Biochemist: The target is a MarR family winged helix-turn-helix transcriptional regulator from Pedobacter: MKIAIQDISKLRAYIFKITRLIKKQDQGLLFSATEMNIIGHLDRNPQSLPSDLAALEQVSAQAISQCLNNLEQQEFILRTTDSKDKRKSLISLSKNGQLKLSQLKHTRDMWLQKIIDERLDEKEIELLNKIIPVFEKLTNL

The starting binder is a nanobody, numbered sequentially along its chain: QVQLVESGGGLVQPGRSLRLSCAASGYTISKLWLAWYRQAPGKQRELVASISVEGITVYADSVKGRFTISRDNGKNTVYLQMNSLKPEDTAVYYCNVFLRKYWGQGTQVTVSS

In silico complex, binder last:
Amino acid sequence: MKIAIQDISKLRAYIFKITRLIKKQDQGLLFSATEMNIIGHLDRNPQSLPSDLAALEQVSAQAISQCLNNLEQQEFILRTTDSKDKRKSLISLSKNGQLKLSQLKHTRDMWLQKIIDERLDEKEIELLNKIIPVFEKLTNL
Amino acid sequence: QVQLVESGGGLVQPGRSLRLSCAASGYTISKLWLAWYRQAPGKQRELVASISVEGITVYADSVKGRFTISRDNGKNTVYLQMNSLKPEDTAVYYCNVFLRKYWGQGTQVTVSS
């Protein structure tokens, strides 16, 4: 049994749309898009070089330095010295940054729970619960 | 350049109510994700309530059902209505943009018989 190609296209489109709606919940925090992208990258990658962050965000070294200075003032990040190359600075989330990010994730979850409760009936919620292990297989968690 | 000023604290008996206010200047409050935090003596600051731009509210378990965060766009002000106050609610209360470090003087709430 195969999913029709038109339905695969719809699935892809709705996954992207849901992702955008979840990210929209981050508005009003007064951090730049680049700063929020850096925070997300550090959540997934415990240590990063400033040069790698600049390349990832496709911005100048000066622009990334300004973002990192602001995030450091906001206590989101730490700078540490690379043990094997003392000239290099490694960027990671601070303990306070990890806490702040977990609070943000909780609010995203609350928004998603609210939308599910408002828009889905019991049968649709049951289907959604069954899809969670399917997504685990698709994302190799 | 967002400036937030807290007010409305005081000394009250258990079971009574207070309303805290957070007046904003330099930015439109309807475009901000705002939060109330509190810090009791000897304790770490904790999130009490937040209200997102789209109106999602989150409350600490210890205040659910007793506290309500709300926004008045006409007065550019966010409120924390605190009902059924308990001695454990005694703290300095701070208003801030959610997740940002900025700790003004706050407003003292003392609940004591």
């Amino acid at each position: 049994m195969k999913i029709a190609i038109q339905d695969i296209s719809k699935l892809r489109a709705y996954i992207f749309k849901i992702t955008r709606l979840i990210k929209k919940q981050d508005q009003g925090l007064l951090f730049s898009a680049t700063e929020m992208n850096i925070i997300g990258h550090l959540d997934r990658n415990p240590q990063s070089l400033p040069s790698d962050l600049a390349a990832l965000e496709q911005v100048s070294a000066q622009a990334i330095s300004q973002c990192l200075n602001n995030l450091e003032q906001q206590e989101f990040i730490l700078r540490t010295t690379d043990s094997k190359d003392k000239r290099k600075s490694l960027i990671s989330l601070s303990k306070n940054g990890q806490l702040k990010l977990s609070q943000l994730k909780h609010t995203r979850d609350m928004w998603l729970q609210k939308i599910i409760d408002e828009r889905l009936d019991e049968k649709e919620i049951e289907l959604l619960n069954k899809i969670i292990p399917v997504f685990e297989k698709l994302t190799n968690l | 350049q967002v400036q937030l000023v807290e007010s409305g604290g005081g000394l009250v008996q258990p079971g009574r109510s207070l309303r805290l206010s957070c007046a904003a200047s330099g930015y439109t409050i309807s475009k901000l994700w705002l939060a109330w935090y509190r810090q009791a003596p000897g304790k770490q600051r904790e999130l009490v309530a937040s209200i997102s731009v789209e109106g999602i509210t989150v409350y600490a378990d210890s205040v659910k059902g007793r506290f309500t965060i709300s926004r008045d766009n006409g007065k550019n002000t966010v409120y924390l209505q605190m009902n059924s106050l308990k001695p454990e609610d005694t703290a300095v209360y701070y208003c801030n943009v959610f997740l940002r470090k900025y700790w003004g003087q706050g407003t003292q709430v003392t609940v004591s018989s």

Structural biologist: Every structure and binding outcome we discuss is computed rather than measured.

Biochemist: What does L32E + V53S do to the nanobody?

Structural biologist: Computed binding goes down sharply. Binder L32 and V53 originally rest against target L30 and Q27, and the variant has no reliable placement. Polar replacements may weaken that nonpolar packing, though their effects can't be separated.

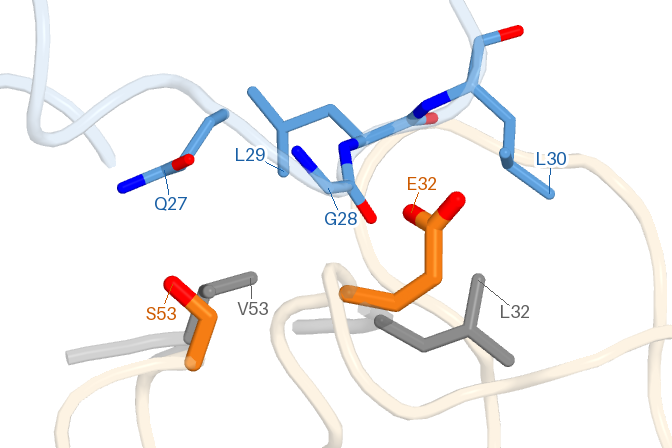
L32E + V53S overlaid on the earlier pose near target Q27 and L30, with old side chains gray, new ones orange and target residues blue. Throughout, dashed lines are the polar contacts of just the one model drawn; the text goes by what most predictions agree on, which may be fewer bonds.

Biochemist: Back on the starting design, what about V58N?

Structural biologist: It lowers computed binding. Valine lies against target H106, whereas asparagine only grazes H106 and M110, suggesting that this helical surface prefers a nonpolar partner.

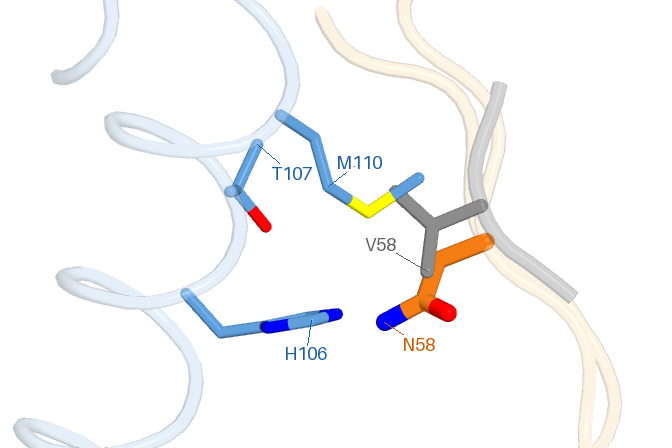
V58N with target H106, T107 and M110.

Biochemist: And L99F?

Structural biologist: Computed binding falls steeply. The leucine, in the binder's CDR3 loop, nestles among target L29, F76, K100 and L104. Phenylalanine is also hydrophobic, yet yields no convincing complex, so its rigid ring probably fits poorly.

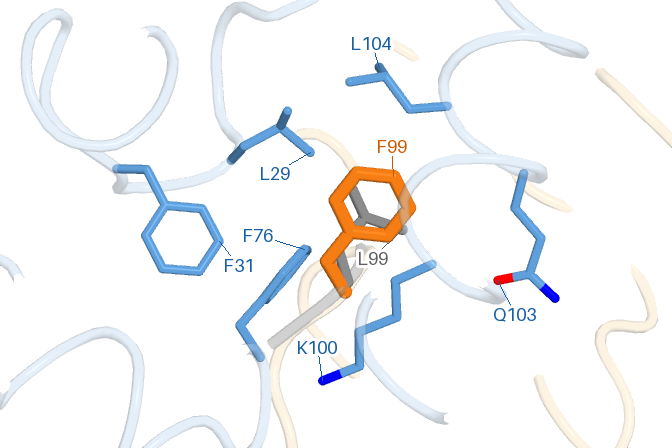
L99F with target L29, F76, K100 and L104.

Biochemist: How does F98Y + L99Y fare?

Structural biologist: There is a large drop in computed binding. Binder F98 normally meets target L29 and Q103, sharing L29 with binder L99. The tyrosines may crowd this patch or bury unpaired hydroxyls, but the pose is too uncertain to tell.

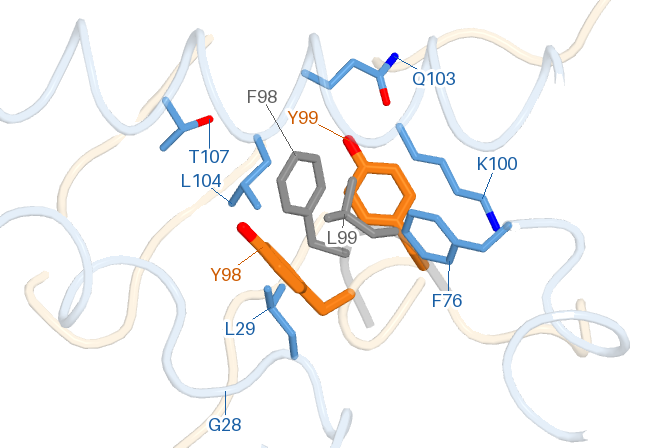
F98Y + L99Y overlaid on the earlier pose near target L29, F76 and Q103.

Biochemist: What comes of V53I + I56W?

Structural biologist: Computed binding goes far down. Binder V53 touches target Q27, while I56 sits against target T107, W111 and K114. Both replacements are larger, so crowding is plausible, although no dependable structure emerges to show it.

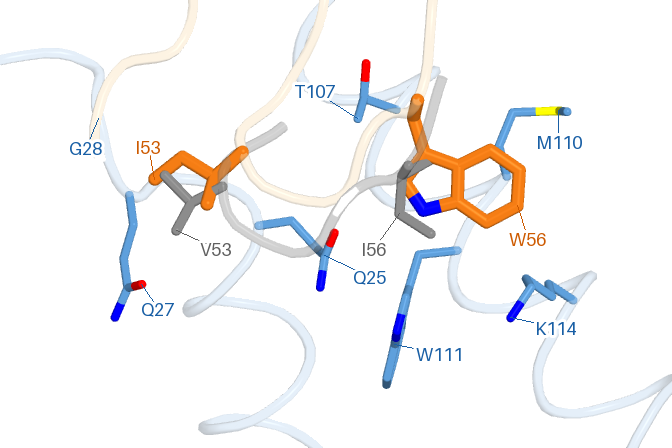
V53I + I56W with target Q27, T107, W111 and K114.

Biochemist: And V53I + V58N?

Structural biologist: Computed binding drops heavily, with no trustworthy pose replacing the valines' contacts with target Q27 and H106. V58N alone costs less, which suggests that isoleucine at 53 adds to the damage.

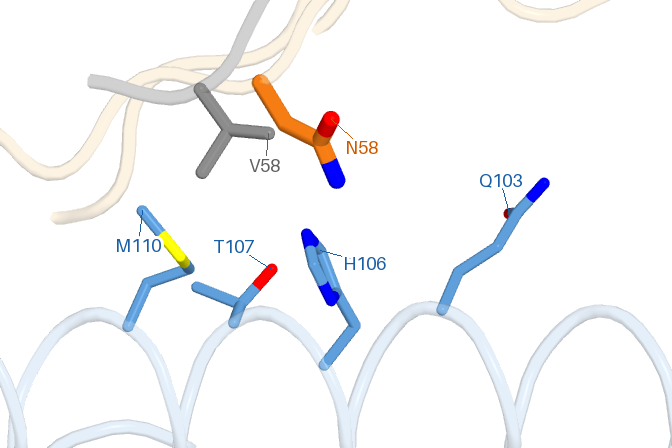
V58N with target Q103, H106, T107 and M110.

Biochemist: What does K101N do?

Structural biologist: Computed binding goes up, making this the running best. Lysine's salt bridge to target E75 becomes a hydrogen bond from asparagine, while the backbone hydrogen bond to target Q74 stays. Perhaps the shorter side chain gives up less freedom on making a polar contact.

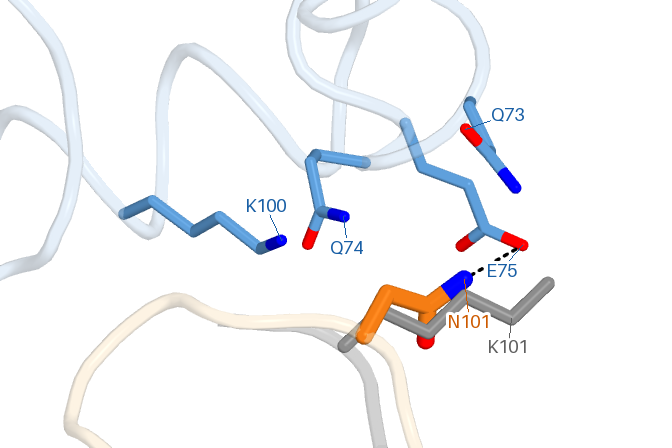
K101N with target Q74 and E75.

Biochemist: With N101 carried forward, what about L32I + I56V + L99E?

Structural biologist: Computed binding goes down. The nanobody shifts, and I32 merely brushes target G28 where leucine touched L30. V56 moves toward target H106 and M110, while E99 leaves target F76 and K100 and hydrogen bonds to L30's backbone. Binder W33 also loses its backbone bond with target G28. A charge may suit the leucine's site poorly, but no change is isolated.

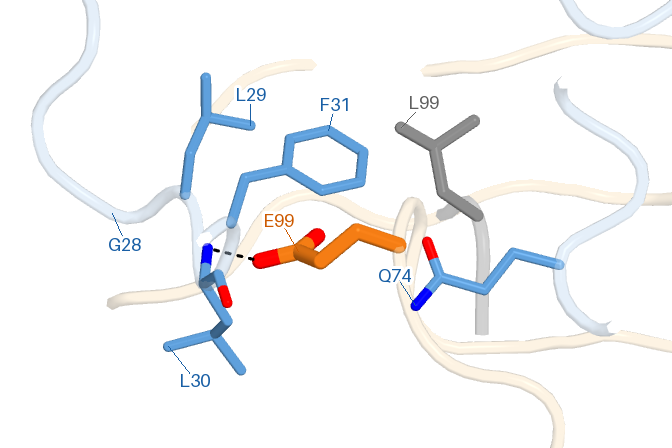
L99E near target L29, L30, F31 and Q74, with the old binder overlaid on the new pose.

Biochemist: What about L99V alone?

Structural biologist: That brings computed binding down. Valine keeps target L29 and F76 and adds F31, but loses K100, including the backbone hydrogen bond. Neighboring binder R100 also loses its bond to target L30. Leucine's extra reach seems to matter.

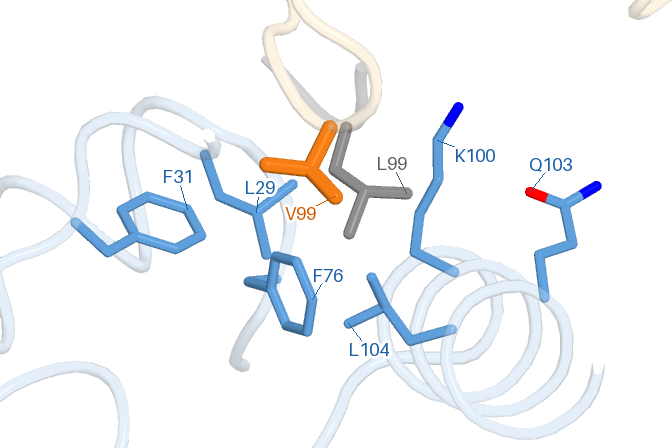
L99V with target L29, F31, F76 and K100.

Biochemist: How about L32H + I56L + V58S?

Structural biologist: Computed binding plunges. The original residues cover target L30 and the helix around T107, and the variant can't be placed reliably. Making two of them more polar may be responsible, though the altered branching at 56 could contribute.

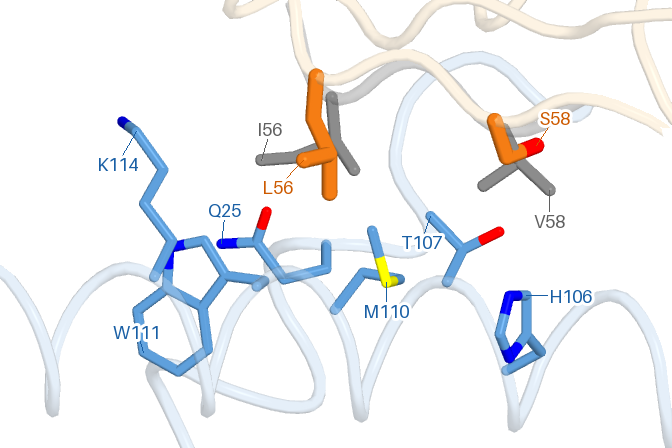
I56L + V58S overlaid on the earlier pose near target H106, T107 and W111.

Biochemist: And L32W + E54Y + R100E?

Structural biologist: Computed binding goes down a long way. The changes enlarge a contact with target L30, remove a salt bridge to target K24, and reverse the charge of the arginine bonded to L30's backbone. Without a credible pose, the blame can't be divided.

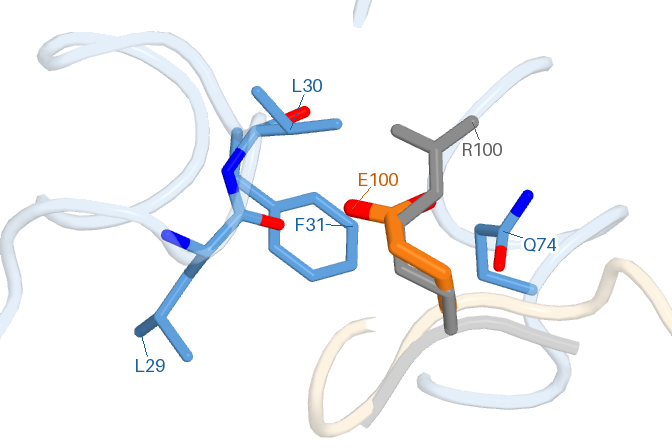
R100E overlaid on the earlier pose near target L30 and F31.

Biochemist: What happens with V58H + N101Q?

Structural biologist: The pair sends computed binding down. Glutamine preserves asparagine's bonds to target Q74 and E75, but histidine only skims target H106 and M110, where valine rests on H106 and T107. That points toward position 58 without proving it.

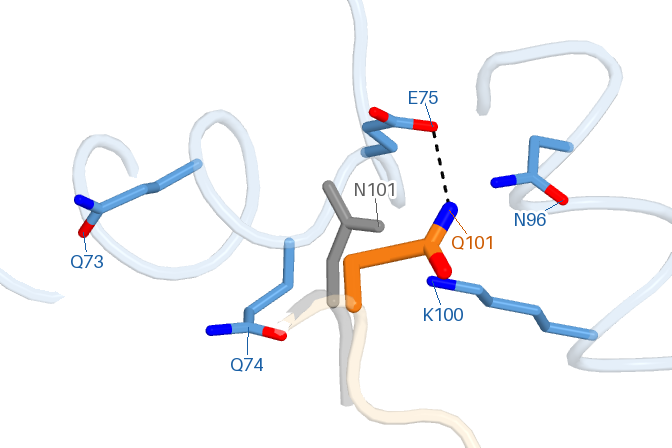
N101Q with target Q74 and E75.

Biochemist: What about V97N?

Structural biologist: Computed binding declines. Asparagine retains valine's contacts with target L29 and L30 and adds a hydrogen bond to G28's backbone. Binder Y37 and F98 gain bonds to target K100, but binder L99 and R100 lose theirs to target K100 and L30. The new bonds apparently don't repay the disturbance to CDR3.

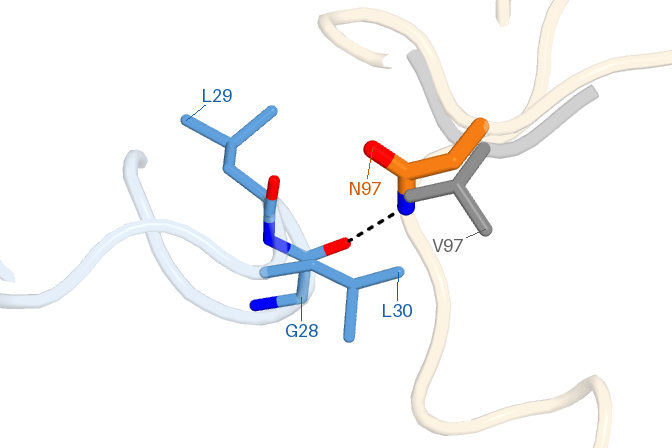
V97N with target G28, L29 and L30.

Biochemist: And R100G?

Structural biologist: Computed binding goes down. Arginine lies against target L30 and F31 and bonds to L30's backbone, while glycine makes only glancing contact with target Q74 and K100. Binder V97 also loses target L29, perhaps because the loop loosens.

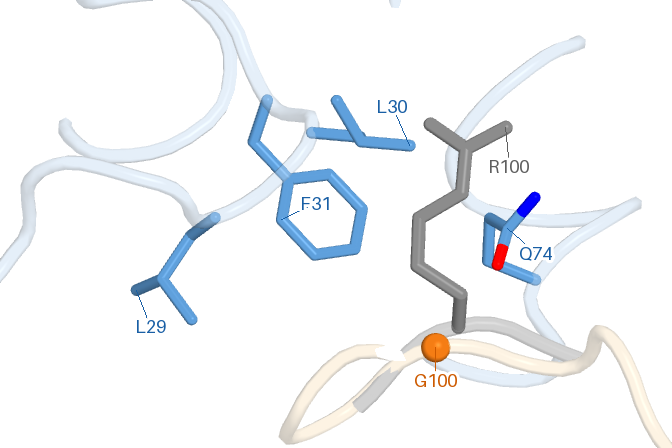
R100G with target L29, L30, F31 and Q74.

Biochemist: How does I56Y + L99F turn out?

Structural biologist: It takes computed binding down sharply. In a shifted pose, Y56 trades target W111 and K114 for M110, and F99 trades target F76 and K100 for F31. Since L99F alone is very costly, tyrosine's share is unclear.

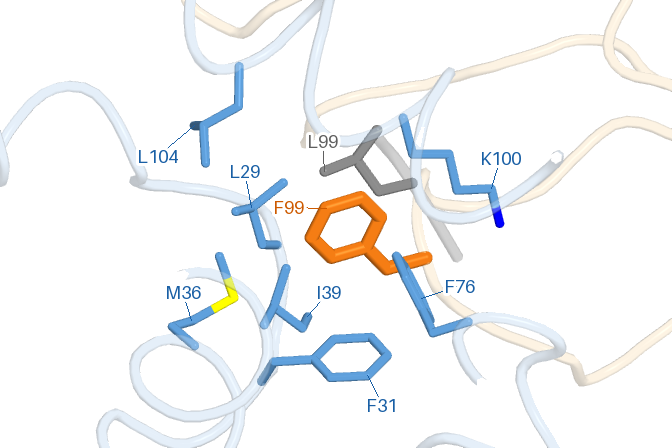
L99F with target L29, F31, F76 and K100.

Biochemist: What about E54F + I56V?

Structural biologist: Computed binding rises, and both changes join the running best. Glutamate's salt bridge to target K24 and hydrogen bond to Q27 give way to a ring lying against K24, Q25 and Q27. Lysine and glutamine have nonpolar stems, which may suit it. Valine keeps target T107 and W111 but drops K114. The gain comes despite lost CDR3 contacts with target L29 and L30, and neither change can claim it alone.

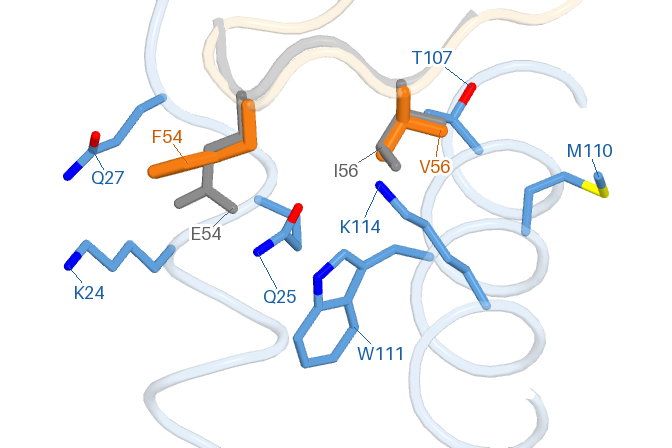
E54F + I56V with target K24, Q25, Q27, T107 and W111.

Biochemist: From there, what does T28A + W33T + S52T do?

Structural biologist: Computed binding goes up, so all three enter the running best. Tryptophan spans target D26, G28, L29, L104 and T107. The smaller T33 keeps L29 and the backbone bond with G28, and adds a hydrogen bond to Q27's backbone. Binder T52 newly grazes target T107, and binder position 28 has no lasting contact either way. The added bond is a plausible cause, but it isn't tested separately.

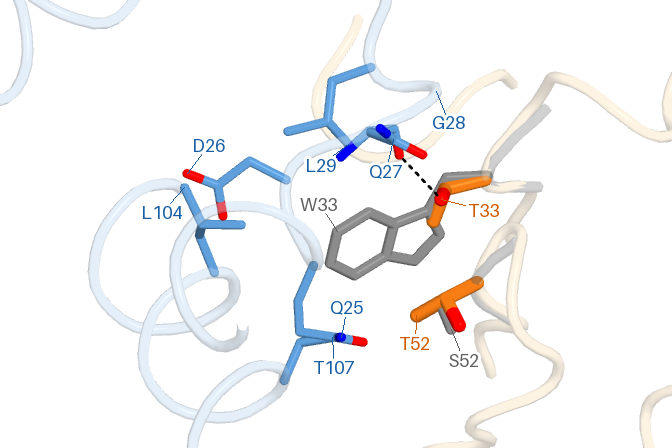
W33T + S52T with target Q27, G28, L29 and T107.

Biochemist: And K31T + L99Y?

Structural biologist: Computed binding falls greatly, and no reliable complex forms in the prediction. Binder K31 scarcely reaches target G28, whereas L99 engages target F76 and K100. Given the other rings tried at 99, tyrosine is the likelier cause.

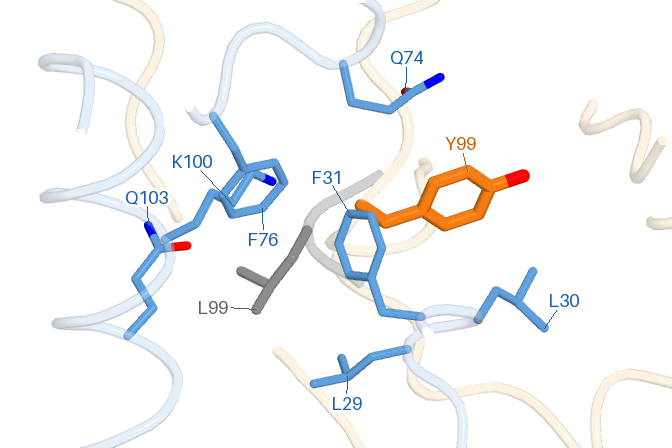
L99Y with target L29, F76 and K100.

Biochemist: Which design is best overall?

Structural biologist: The one carrying T28A + W33T + S52T + E54F + I56V + K101N, with a confidently predicted interface and computed binding far above the start: QVQLVESGGGLVQPGRSLRLSCAASGYAISKLTLAWYRQAPGKQRELVASITVFGVTVYADSVKGRFTISRDNGKNTVYLQMNSLKPEDTAVYYCNVFLRNYWGQGTQVTVSS

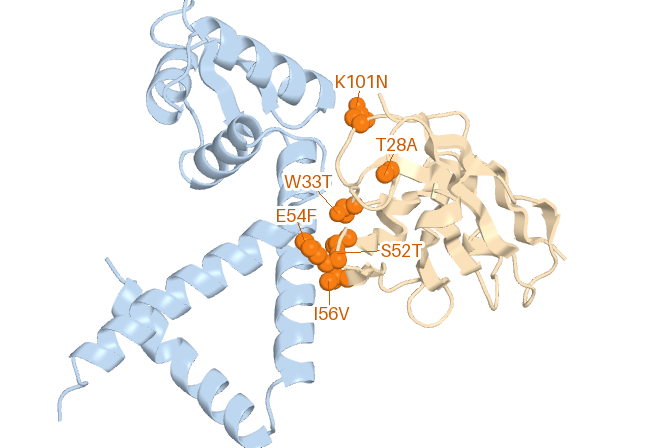
The whole final complex, with the target pale blue, the binder pale orange and side chains that differ from the start as orange spheres.

Biochemist: So what does this target want from a binder?

Structural biologist: The predictions favor gripping the target loop from Q27 to F31 through both its side chains and its backbone. Binder Y27, L32, V53, V97 and F98 supply nonpolar surfaces, while T33 and R100 hydrogen bond to that backbone in the final model.

Against the target's helices and their edges, they favor leucine at binder position 99, reaching target F76 and K100, and a short, neutral amide at 101, beside target Q74 and E75. Compact hydrophobic residues at 56 and 58 suit the surface around target M110, and phenylalanine at 54 covers target K24 and Q25. The support for T33, F54 and V56 comes only from combined changes.

The predictions disfavor rings or a shorter side chain at 99, polar replacements at 58 and 97, and removing the arginine at 100. More tentatively, they argue against replacing L32 or V53, placing a charge at 99, or adding aromatic bulk at 56.